Interviewer: What is the target?

Designer: A NUDIX domain-containing protein from Parageobacillus, possibly just one domain of it. The site is mostly strands with some adjoining loops, and the binder is a nanobody.

Interviewer: The target sequence is MAEARIFGDRLEHVHYHVRKGAYAVSINDGMVAAVKTPTGYFLPGGGLEGTEILENCLKREVLGETGHHIRILLFIGRAQKYFYSTTFHDYMDSAGFFYIAEMWESTILFAKKTTN

The starting nanobody is QVQLQESGGGLVQPGGSLRLSCAASGRTSGFQLLSWFRQAPGKEREFVAVASLDTGSTFYADSVQGRFTVSRDDAKNTVYLQMNSLKPEDTAVYYCAIILLGLGKLNFLYWGQGTQVTVSA

This is the structural model for those sequences.
């Protein structure tokens, strides 16, 4: 596994909330997909839930965000960031794992979303 | 903050070779992902190749796989696209782009100006 690119300063006497996420550089018909926001672009993806492995997390998140299934082609790197989250009111140790993926056939409207 | 300059384009016969360069200048904490795209007349810009500057992993569009190779010269902060066995279909303006990987965010922060590649008998 490649050495992570580190962002932010790790403080010595701070307990960090650890989060992992998987993100895709998605290629579709020769285009790279990204989501534009007022502060820039971001890759489809998201955080791990429970004990799932990174591949399953990535497939789940991309399907939910874009409606596309993906085929994961290549791991391209990881990044780690230490920061204080004003949203979570907590110090965060966030790790991202980045993949090249190919989007294929849009699927299926989910009839309803349920949590729990 | 980051400026990109492509070079190395030109006119070449089918079967020939060219090496494109993408020189990066300006301030960044480092490049994580460098991509090549191309745009032929009357077509949308399309993906050609991508390299992870962190792992060295590369990925190529099917149309160029086996013919094009990305390489880098870290001392010069430059990435190359070696294009072999060129075909008329490879005629396009070639662009480099840098994608900075951040957690939860990705920017195509910078595009180069493009360099013309023409493959003609």
């Amino acid at each position: 596994m490649a050495e992570a690119r580190i962002f932010g300063d790790r403080l010595e006497h701070v307990h960090y909330h650890v989060r992992k996420g998987a993100y895709a550089v998605s290629i579709n018909d020769g285009m790279v997909a990204a989501v534009k926001t007022p502060t820039g672009y971001f890759l489809p993806g998201g955080g791990l839930e429970g004990t799932e492995i990174l591949e399953n997390c990535l497939k789940r998140e991309v399907l939910g965000e874009t409606g596309h299934h993906i085929r994961i082609l290549l791991f391209i790197g990881r990044a780690q960031k230490y920061f204080y989250s004003t949203t979570f009111h907590d110090y965060m140790d966030s790790a991202g794992f980045f993949y090249i993926a190919e989007m294929w056939e849009s699927t299926i409207l989910f009839a309803k979303k349920t949590t729990n | 903050q980051v400026q990109l300059q492509e070079s190395g384009g030109g006119l070449v016969q089918p079967g020939g070779s060219l090496r494109l360069s993408c020189a990066a200048s300006g301030r960044t904490s480092g490049f994580q992902l460098l991509s090549w795209f191309r745009q032929a007349p009357g077509k949308e810009r399309e993906f050609v190749a991508v390299a992870s500057l962190d792992t060295g992993s590369t990925f190529y569009a099917d149309s160029v796989q086996g013919r094009f190779t990305v390489s880098r010269d870290d001392a010069k902060n430059t990435v190359y696209l070696q294009m072999n066995s060129l075909k008329p279909e490879d005629t396009a303006v070639y662009y480099c782009a840098i994608i900075l990987l951040g957690l939860g965010k990705l920017n195509f922060l910078y595009w180069g100006q493009g360099t013309q590649v023409t493959v003609s008998a």

How should I read the results?

Designer: Every structure and binding effect here is calculated, with nothing measured. Numbering is sequential along each chain, not an antibody scheme. Mutations are always in the nanobody, and each variant is compared with the reference, the best design so far.

Interviewer: What does Asp54Tyr/Ser57Gly do in CDR2?

Designer: It is predicted to be tolerated, with no gain, so the reference stays. Tyr54 trades a salt bridge to target Arg5 for packing against it, Gly57 only grazes the target, and the pose shifts.

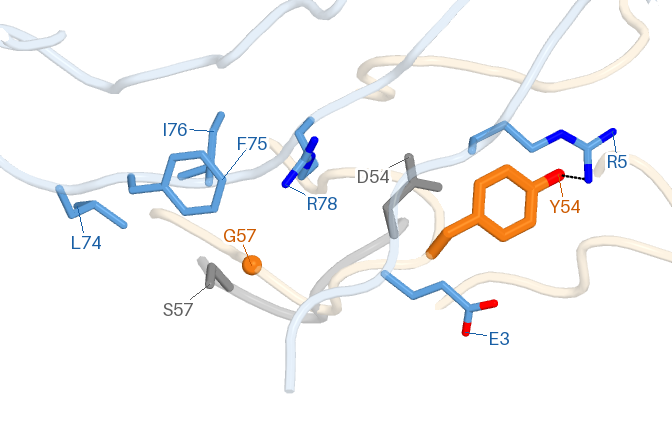
Asp54Tyr/Ser57Gly near target Arg5, Leu74 and Ile76, with old side chains gray, new ones orange and target residues blue. Dashes in these pictures mark polar contacts in a single prediction; the text follows the consensus of the predictions, so the two can differ.

Interviewer: And Leu103Phe/Phe108Gly in CDR3?

Designer: This is predicted to boost binding and becomes the reference. Phe103 keeps leucine's contacts with target Ala79, Gln80, Lys81 and Ser94, loses Phe98, and adds Phe7, Tyr23, Ala95 and Gly96. Gly108 gives up target Val32. A flat ring plausibly covers these small residues well, though the mutations aren't separated here.

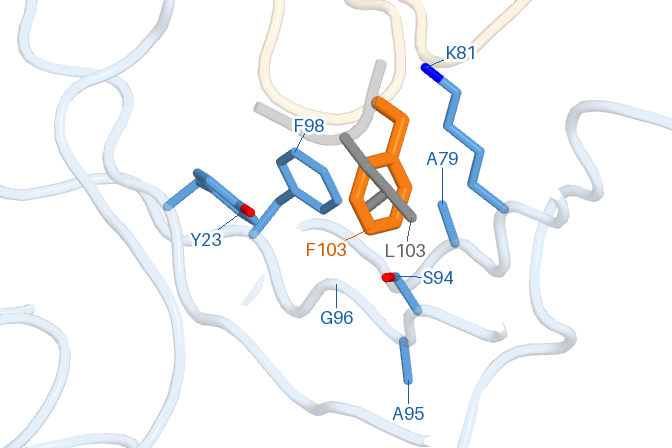
Leu103Phe beside target Tyr23, Ala79, Lys81 and Gly96.

Interviewer: What about Val50Ile in CDR2?

Designer: No real change is predicted, and it isn't kept. Either side chain rests against target Ile100, so the extra carbon seems to add little.

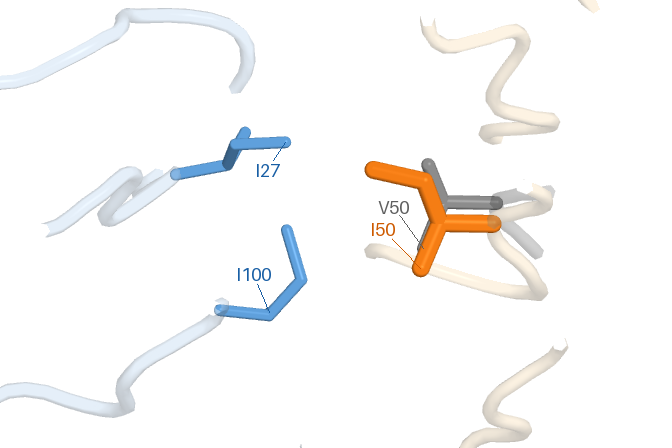
Val50Ile with target Ile27 and Ile100.

Interviewer: Leu109Met, in CDR3?

Designer: That is expected to help, and it carries forward. Leucine only brushes target Gly30, Thr115 and Asn116, whereas methionine settles against Gly30. Its flexible, unbranched chain may approach the exposed backbone more easily.

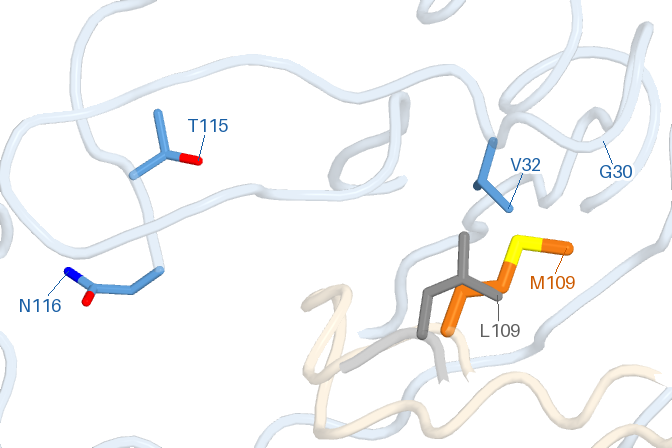
Leu109Met near target Gly30 and Val32.

Interviewer: How does Leu33Arg fare in CDR1?

Designer: It is predicted to be severely damaging. Leucine lies against target Val25 and Ile76, while arginine leaves the nanobody without a reliable placement. Burying a charge among those hydrophobic side chains is the likely problem.

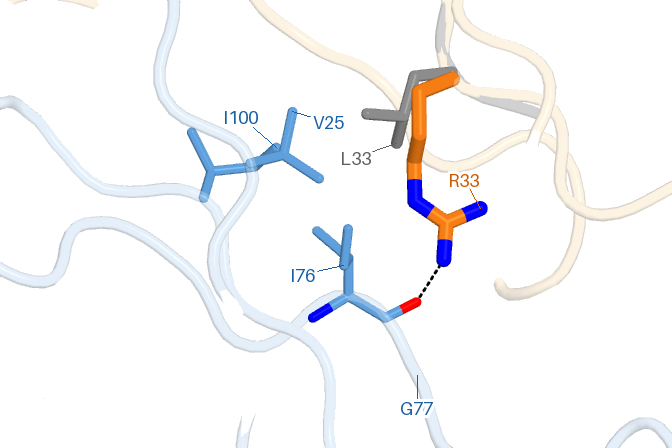
Leu33Arg among target Val25, Ile76 and Ile100.

Interviewer: Ser57Ala/Ile99Leu?

Designer: The pair is expected to hurt and is dropped. Ala57 still meets target Leu74, but Leu99 in CDR3 keeps Val32 while losing Ile27. Binder Met109 also leaves target Gly30. Isoleucine's branching may fit better, although either mutation could be responsible.

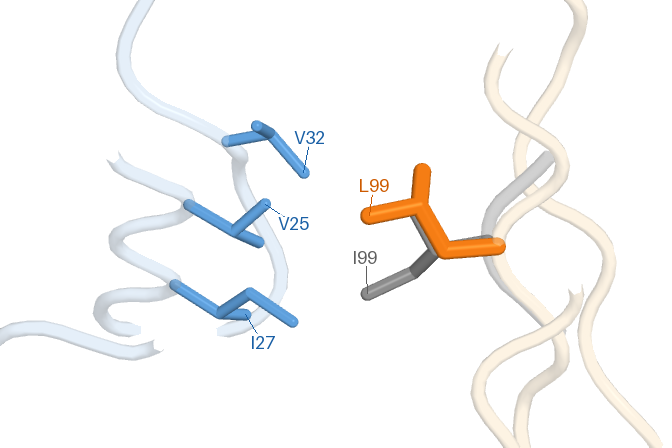
Ile99Leu with target Val25, Ile27 and Val32.

Interviewer: What happens with Phe31Leu/Gly102Phe?

Designer: Predicted binding is about level, so the reference holds. In CDR1, Leu31 retains target Arg5 and Phe98 but releases Gly77, Arg78 and Ala79. In CDR3, Phe102 leans on target Phe7, which glycine scarcely reaches.

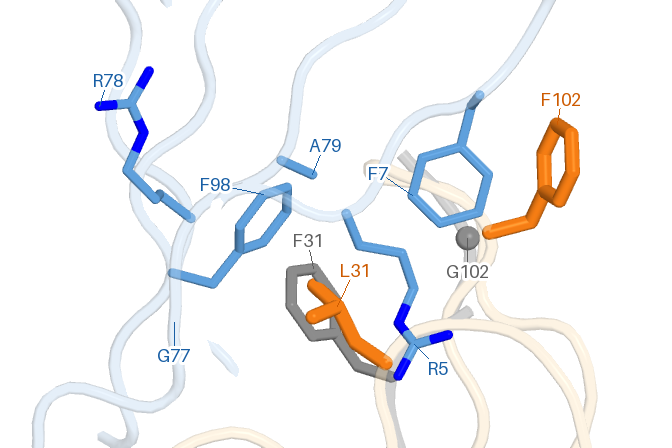
Phe31Leu/Gly102Phe near target Arg5, Phe7 and Phe98.

Interviewer: And Ile99Gly/Phe103Leu/Gly104Phe?

Designer: This is predicted to diminish binding drastically, and no dependable complex emerges. It removes the side chain touching target Ile27 and Val32, shrinks the ring at 103, and adds bulk where the binder's backbone hydrogen-bonds to target Leu43. Any of these could matter.

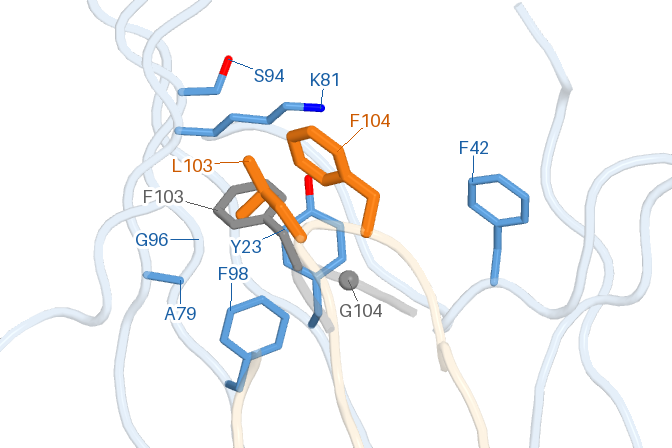
Phe103Leu/Gly104Phe near target Tyr23, Phe42 and Lys81.

Interviewer: Phe31Leu/Lys105Arg?

Designer: Together they are predicted to be advantageous, giving a new reference. Leu31 has a smaller footprint than phenylalanine, just target Gly77 and Phe98. Arg105 in CDR3, like lysine, hydrogen-bonds to the backbone of target Thr39 and lies against Phe42. These contacts don't explain the gain.

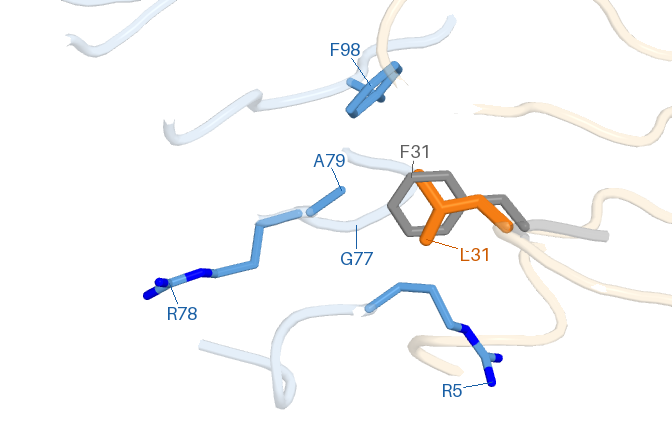
Phe31Leu beside target Arg5, Gly77 and Phe98.

Interviewer: What of Leu33Ile/Asp54Tyr/Leu106Tyr?

Designer: That combination is expected to hurt. Ile33 keeps leucine's partners, Tyr54 replaces the salt bridge with packing and hydrogen bonds along the target's N-terminal backbone, and Tyr106 adds packing with target Ala34 and Tyr41. However, binder Gly30 loses its hydrogen bond to target Arg5, and Phe103 loses target Tyr23. The larger residues may disturb the fit elsewhere.

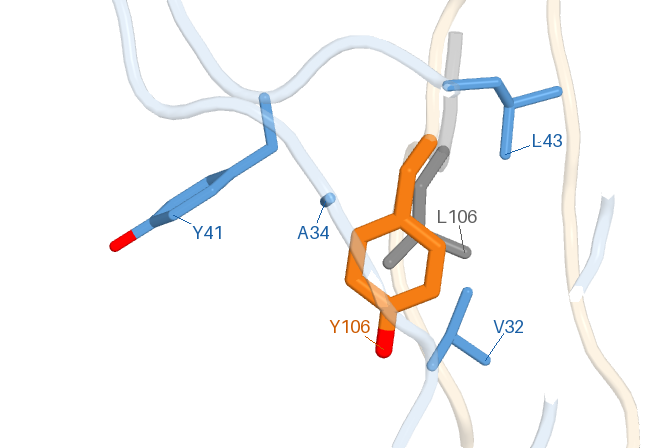
Leu106Tyr with target Val32, Ala34 and Tyr41.

Interviewer: Gly30Gln/Gln32Glu/Ser52Ile?

Designer: Binding is predicted to diminish. In CDR1, Gln30 preserves the backbone bond to target Arg5, and Glu32 hardly reaches the target. Ile52 touches target Leu74 and Ile76 but cannot make serine's hydrogen bond to the Ile76 backbone, which may be the cost.

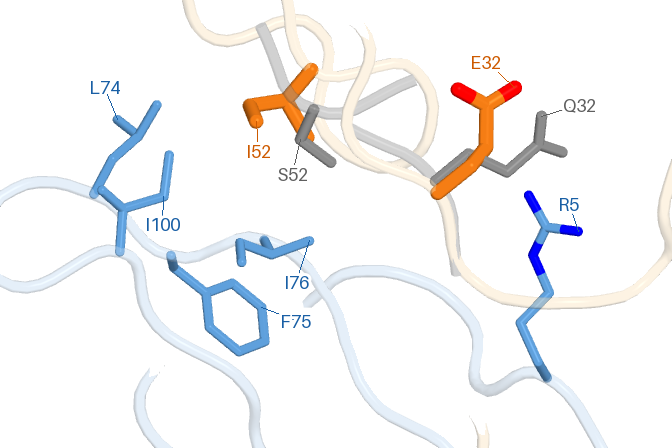
Ser52Ile/Gln32Glu near target Arg5, Leu74 and Ile76.

Interviewer: How about Gly30Trp/Phe59Trp?

Designer: The prediction is that it's damaging. Trp30 adds target Phe7, and Trp59 in CDR2 meets target Leu73 as phenylalanine does. Meanwhile binder Leu33 and Met109 lose target Ile100 and Gly30, respectively, perhaps because the added bulk unsettles the fit.

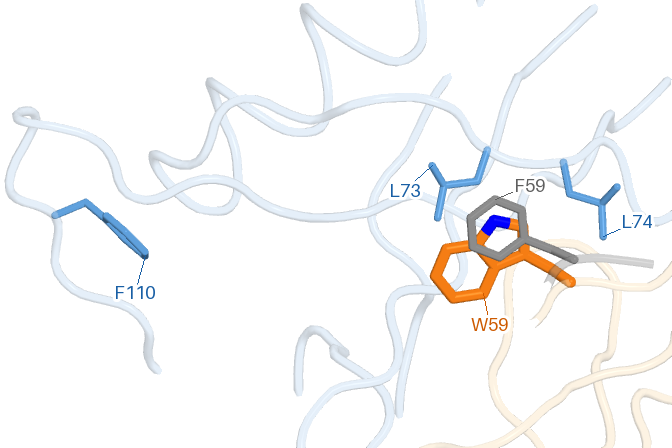
Phe59Trp beside target Leu73 and Leu74.

Interviewer: Ser52Asn/Gly102Phe?

Designer: These are expected to hurt. Asn52 preserves the hydrogen bond to target Ile76, and Phe102 gains target Phe7, but binder Leu33 slips away from target Ile76 and Ile100. This variant alone can't assign the blame.

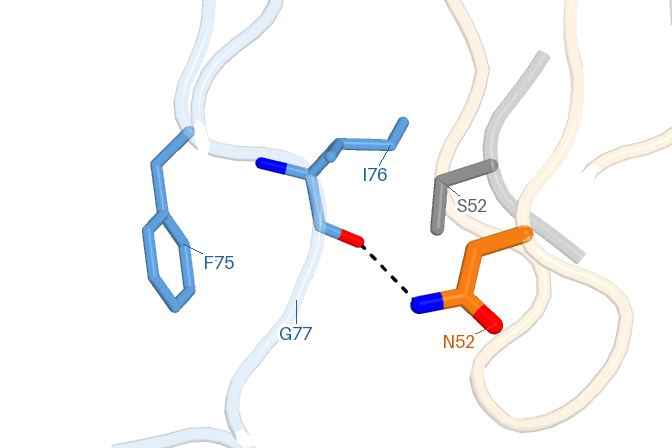
Ser52Asn with target Phe75, Ile76 and Gly77.

Interviewer: And Leu31Trp/Leu106Ile?

Designer: A large loss of binding is predicted. Both new residues touch more of the target, Trp31 reaching Arg5, Arg78 and Ala79, and Ile106 exchanging Val32 for Ala34 and the Tyr41 to Leu43 stretch. Yet the hydrogen bonds from binder Gly30 and Ser52 disappear. The extra packing may come at their expense.

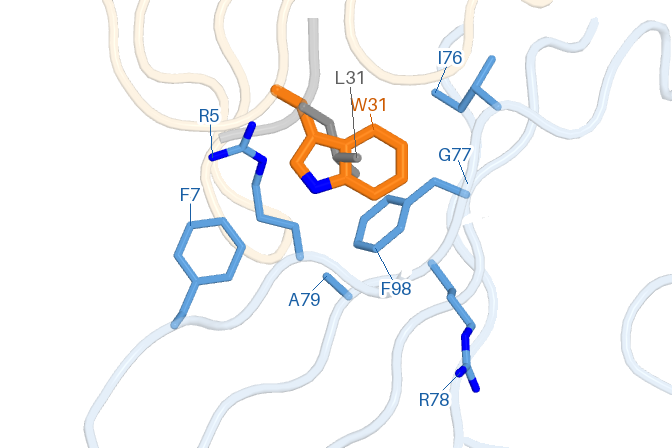
Leu31Trp among target Arg5, Arg78, Ala79 and Phe98.

Interviewer: What does Gly102Phe do alone?

Designer: It is predicted to diminish binding. The ring gains target Phe7, while neighbouring binder Leu101 loses target Val25. So this mutation could account for the loss when paired with Ser52Asn.

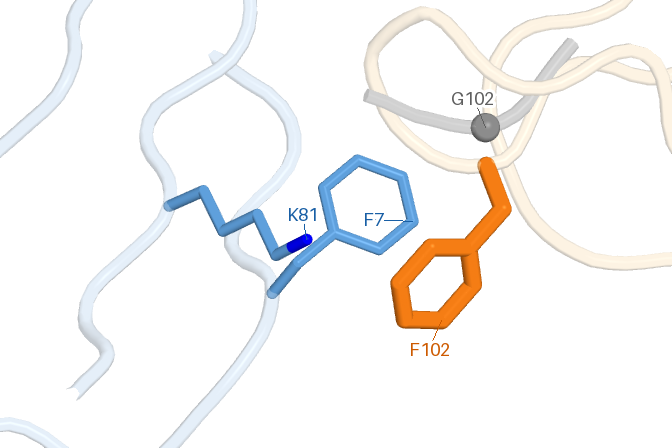
Gly102Phe near target Phe7 and Lys81.

Interviewer: Asp54Val/Phe59Trp?

Designer: Both together are predicted to be tolerated, without displacing the reference. Val54 rests against target Arg5 instead of pairing with its charge, and Trp59 keeps target Leu73. The salt bridge looks dispensable, and the earlier loss with Trp59 may owe more to Trp30.

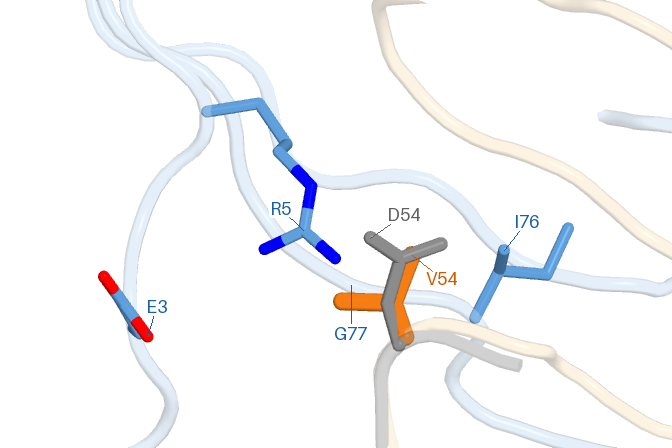
Asp54Val near target Glu3 and Arg5.

Interviewer: Gln32Tyr/Phe103Leu?

Designer: That is expected to hurt badly. Position 32 makes no lasting contact either way, while Leu103 holds only target Ala79, Lys81 and Ser94 from the ring's broad patch. This supports the importance of Phe103, though an indirect effect of Tyr32 remains possible.

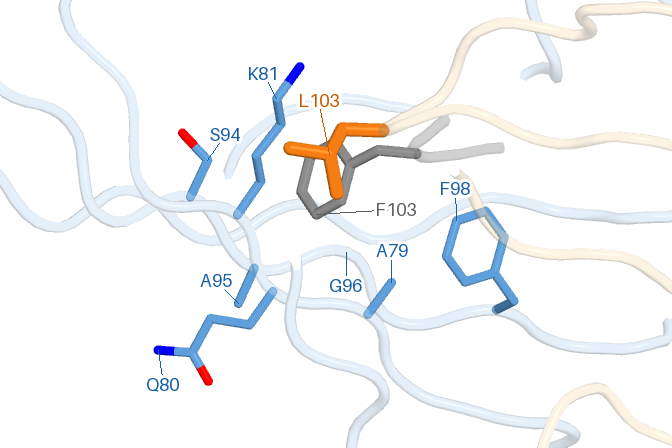
Phe103Leu beside target Ala79, Lys81, Ser94 and Gly96.

Interviewer: What about Ser52Asn/Ser57Val/Gly102Tyr?

Designer: It is predicted to boost binding and becomes the reference. Asn52 keeps the bond to target Ile76, and position 57 moves from Leu74 onto Ile76, which binder Leu33 leaves. Tyr102 reaches target Lys81 as well as Phe7, unlike phenylalanine there. Binder Phe59 also gains target Leu74 and Ile100. Since Asn52 with Phe102 fares worse, Val57 or the tyrosine hydroxyl may make the difference.

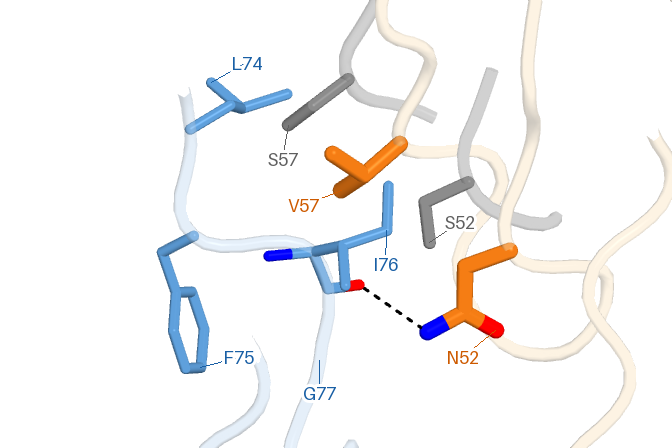
Ser52Asn/Ser57Val with target Leu74, Phe75 and Ile76.

Interviewer: And Leu31Pro?

Designer: Proline is predicted to be very damaging. It loses leucine's contact with target Phe98 and only skims Arg5, and binder Val50 parts from target Ile100. Its rigid backbone may also distort CDR1.

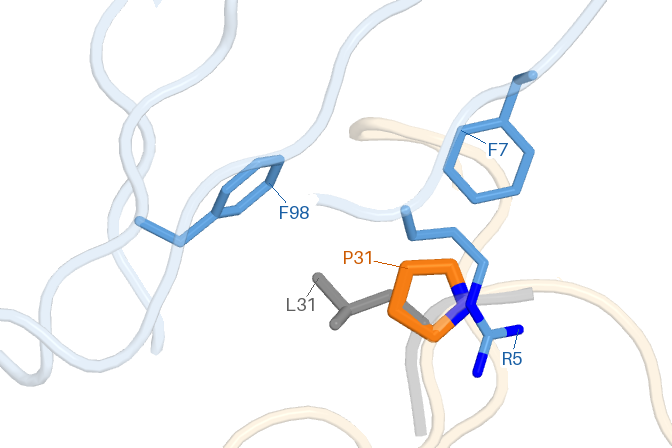
Leu31Pro near target Arg5, Phe7 and Phe98.

Interviewer: Which design comes out best overall?

Designer: The one carrying Phe31Leu/Ser52Asn/Ser57Val/Gly102Tyr/Leu103Phe/Lys105Arg/Phe108Gly/Leu109Met. It is predicted to bind far better than the start, with a confidently modelled interface.

Its sequence is QVQLQESGGGLVQPGGSLRLSCAASGRTSGLQLLSWFRQAPGKEREFVAVANLDTGVTFYADSVQGRFTVSRDDAKNTVYLQMNSLKPEDTAVYYCAIILLYFGRLNGMYWGQGTQVTVSA

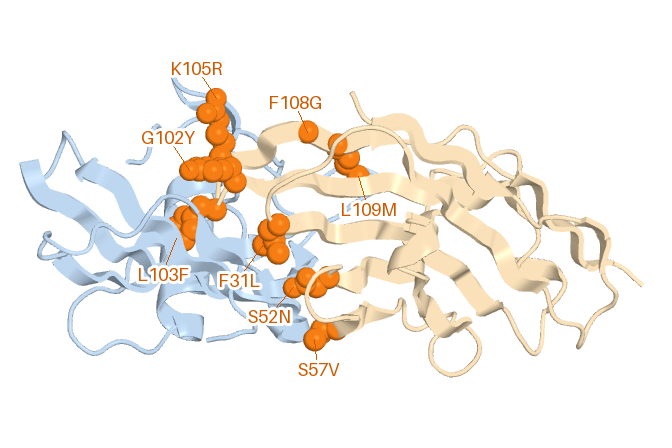
The final complex, with the target pale blue, the binder pale orange and side chains that differ from the start as orange spheres.

Interviewer: So what does this target want from a binder?

Designer: The predictions favor hydrophobic coverage of its strands, anchored by hydrogen bonds to its backbone. In CDR3, that means phenylalanine at 103 over the patch around target Tyr23, Ala79 and Gly96, and flexible methionine at 109. The best design also has isoleucine at 99, tyrosine rather than phenylalanine at 102, and a Gly104, Arg105 and Leu106 stretch bonding to the backbone of target Leu43, Thr39 and Tyr41.

In CDR1, they favor medium-sized hydrophobic residues at 31 and 33, facing target Phe98 and Val25. In CDR2, they favor serine or asparagine at 52 to bond with target Ile76, surrounded by nonpolar side chains at 50, 57 and 59. The charge at 54 appears optional.

They argue against arginine at 33, proline at 31, a return to leucine at 103, and bulky additions that gain contacts while existing hydrogen bonds are lost.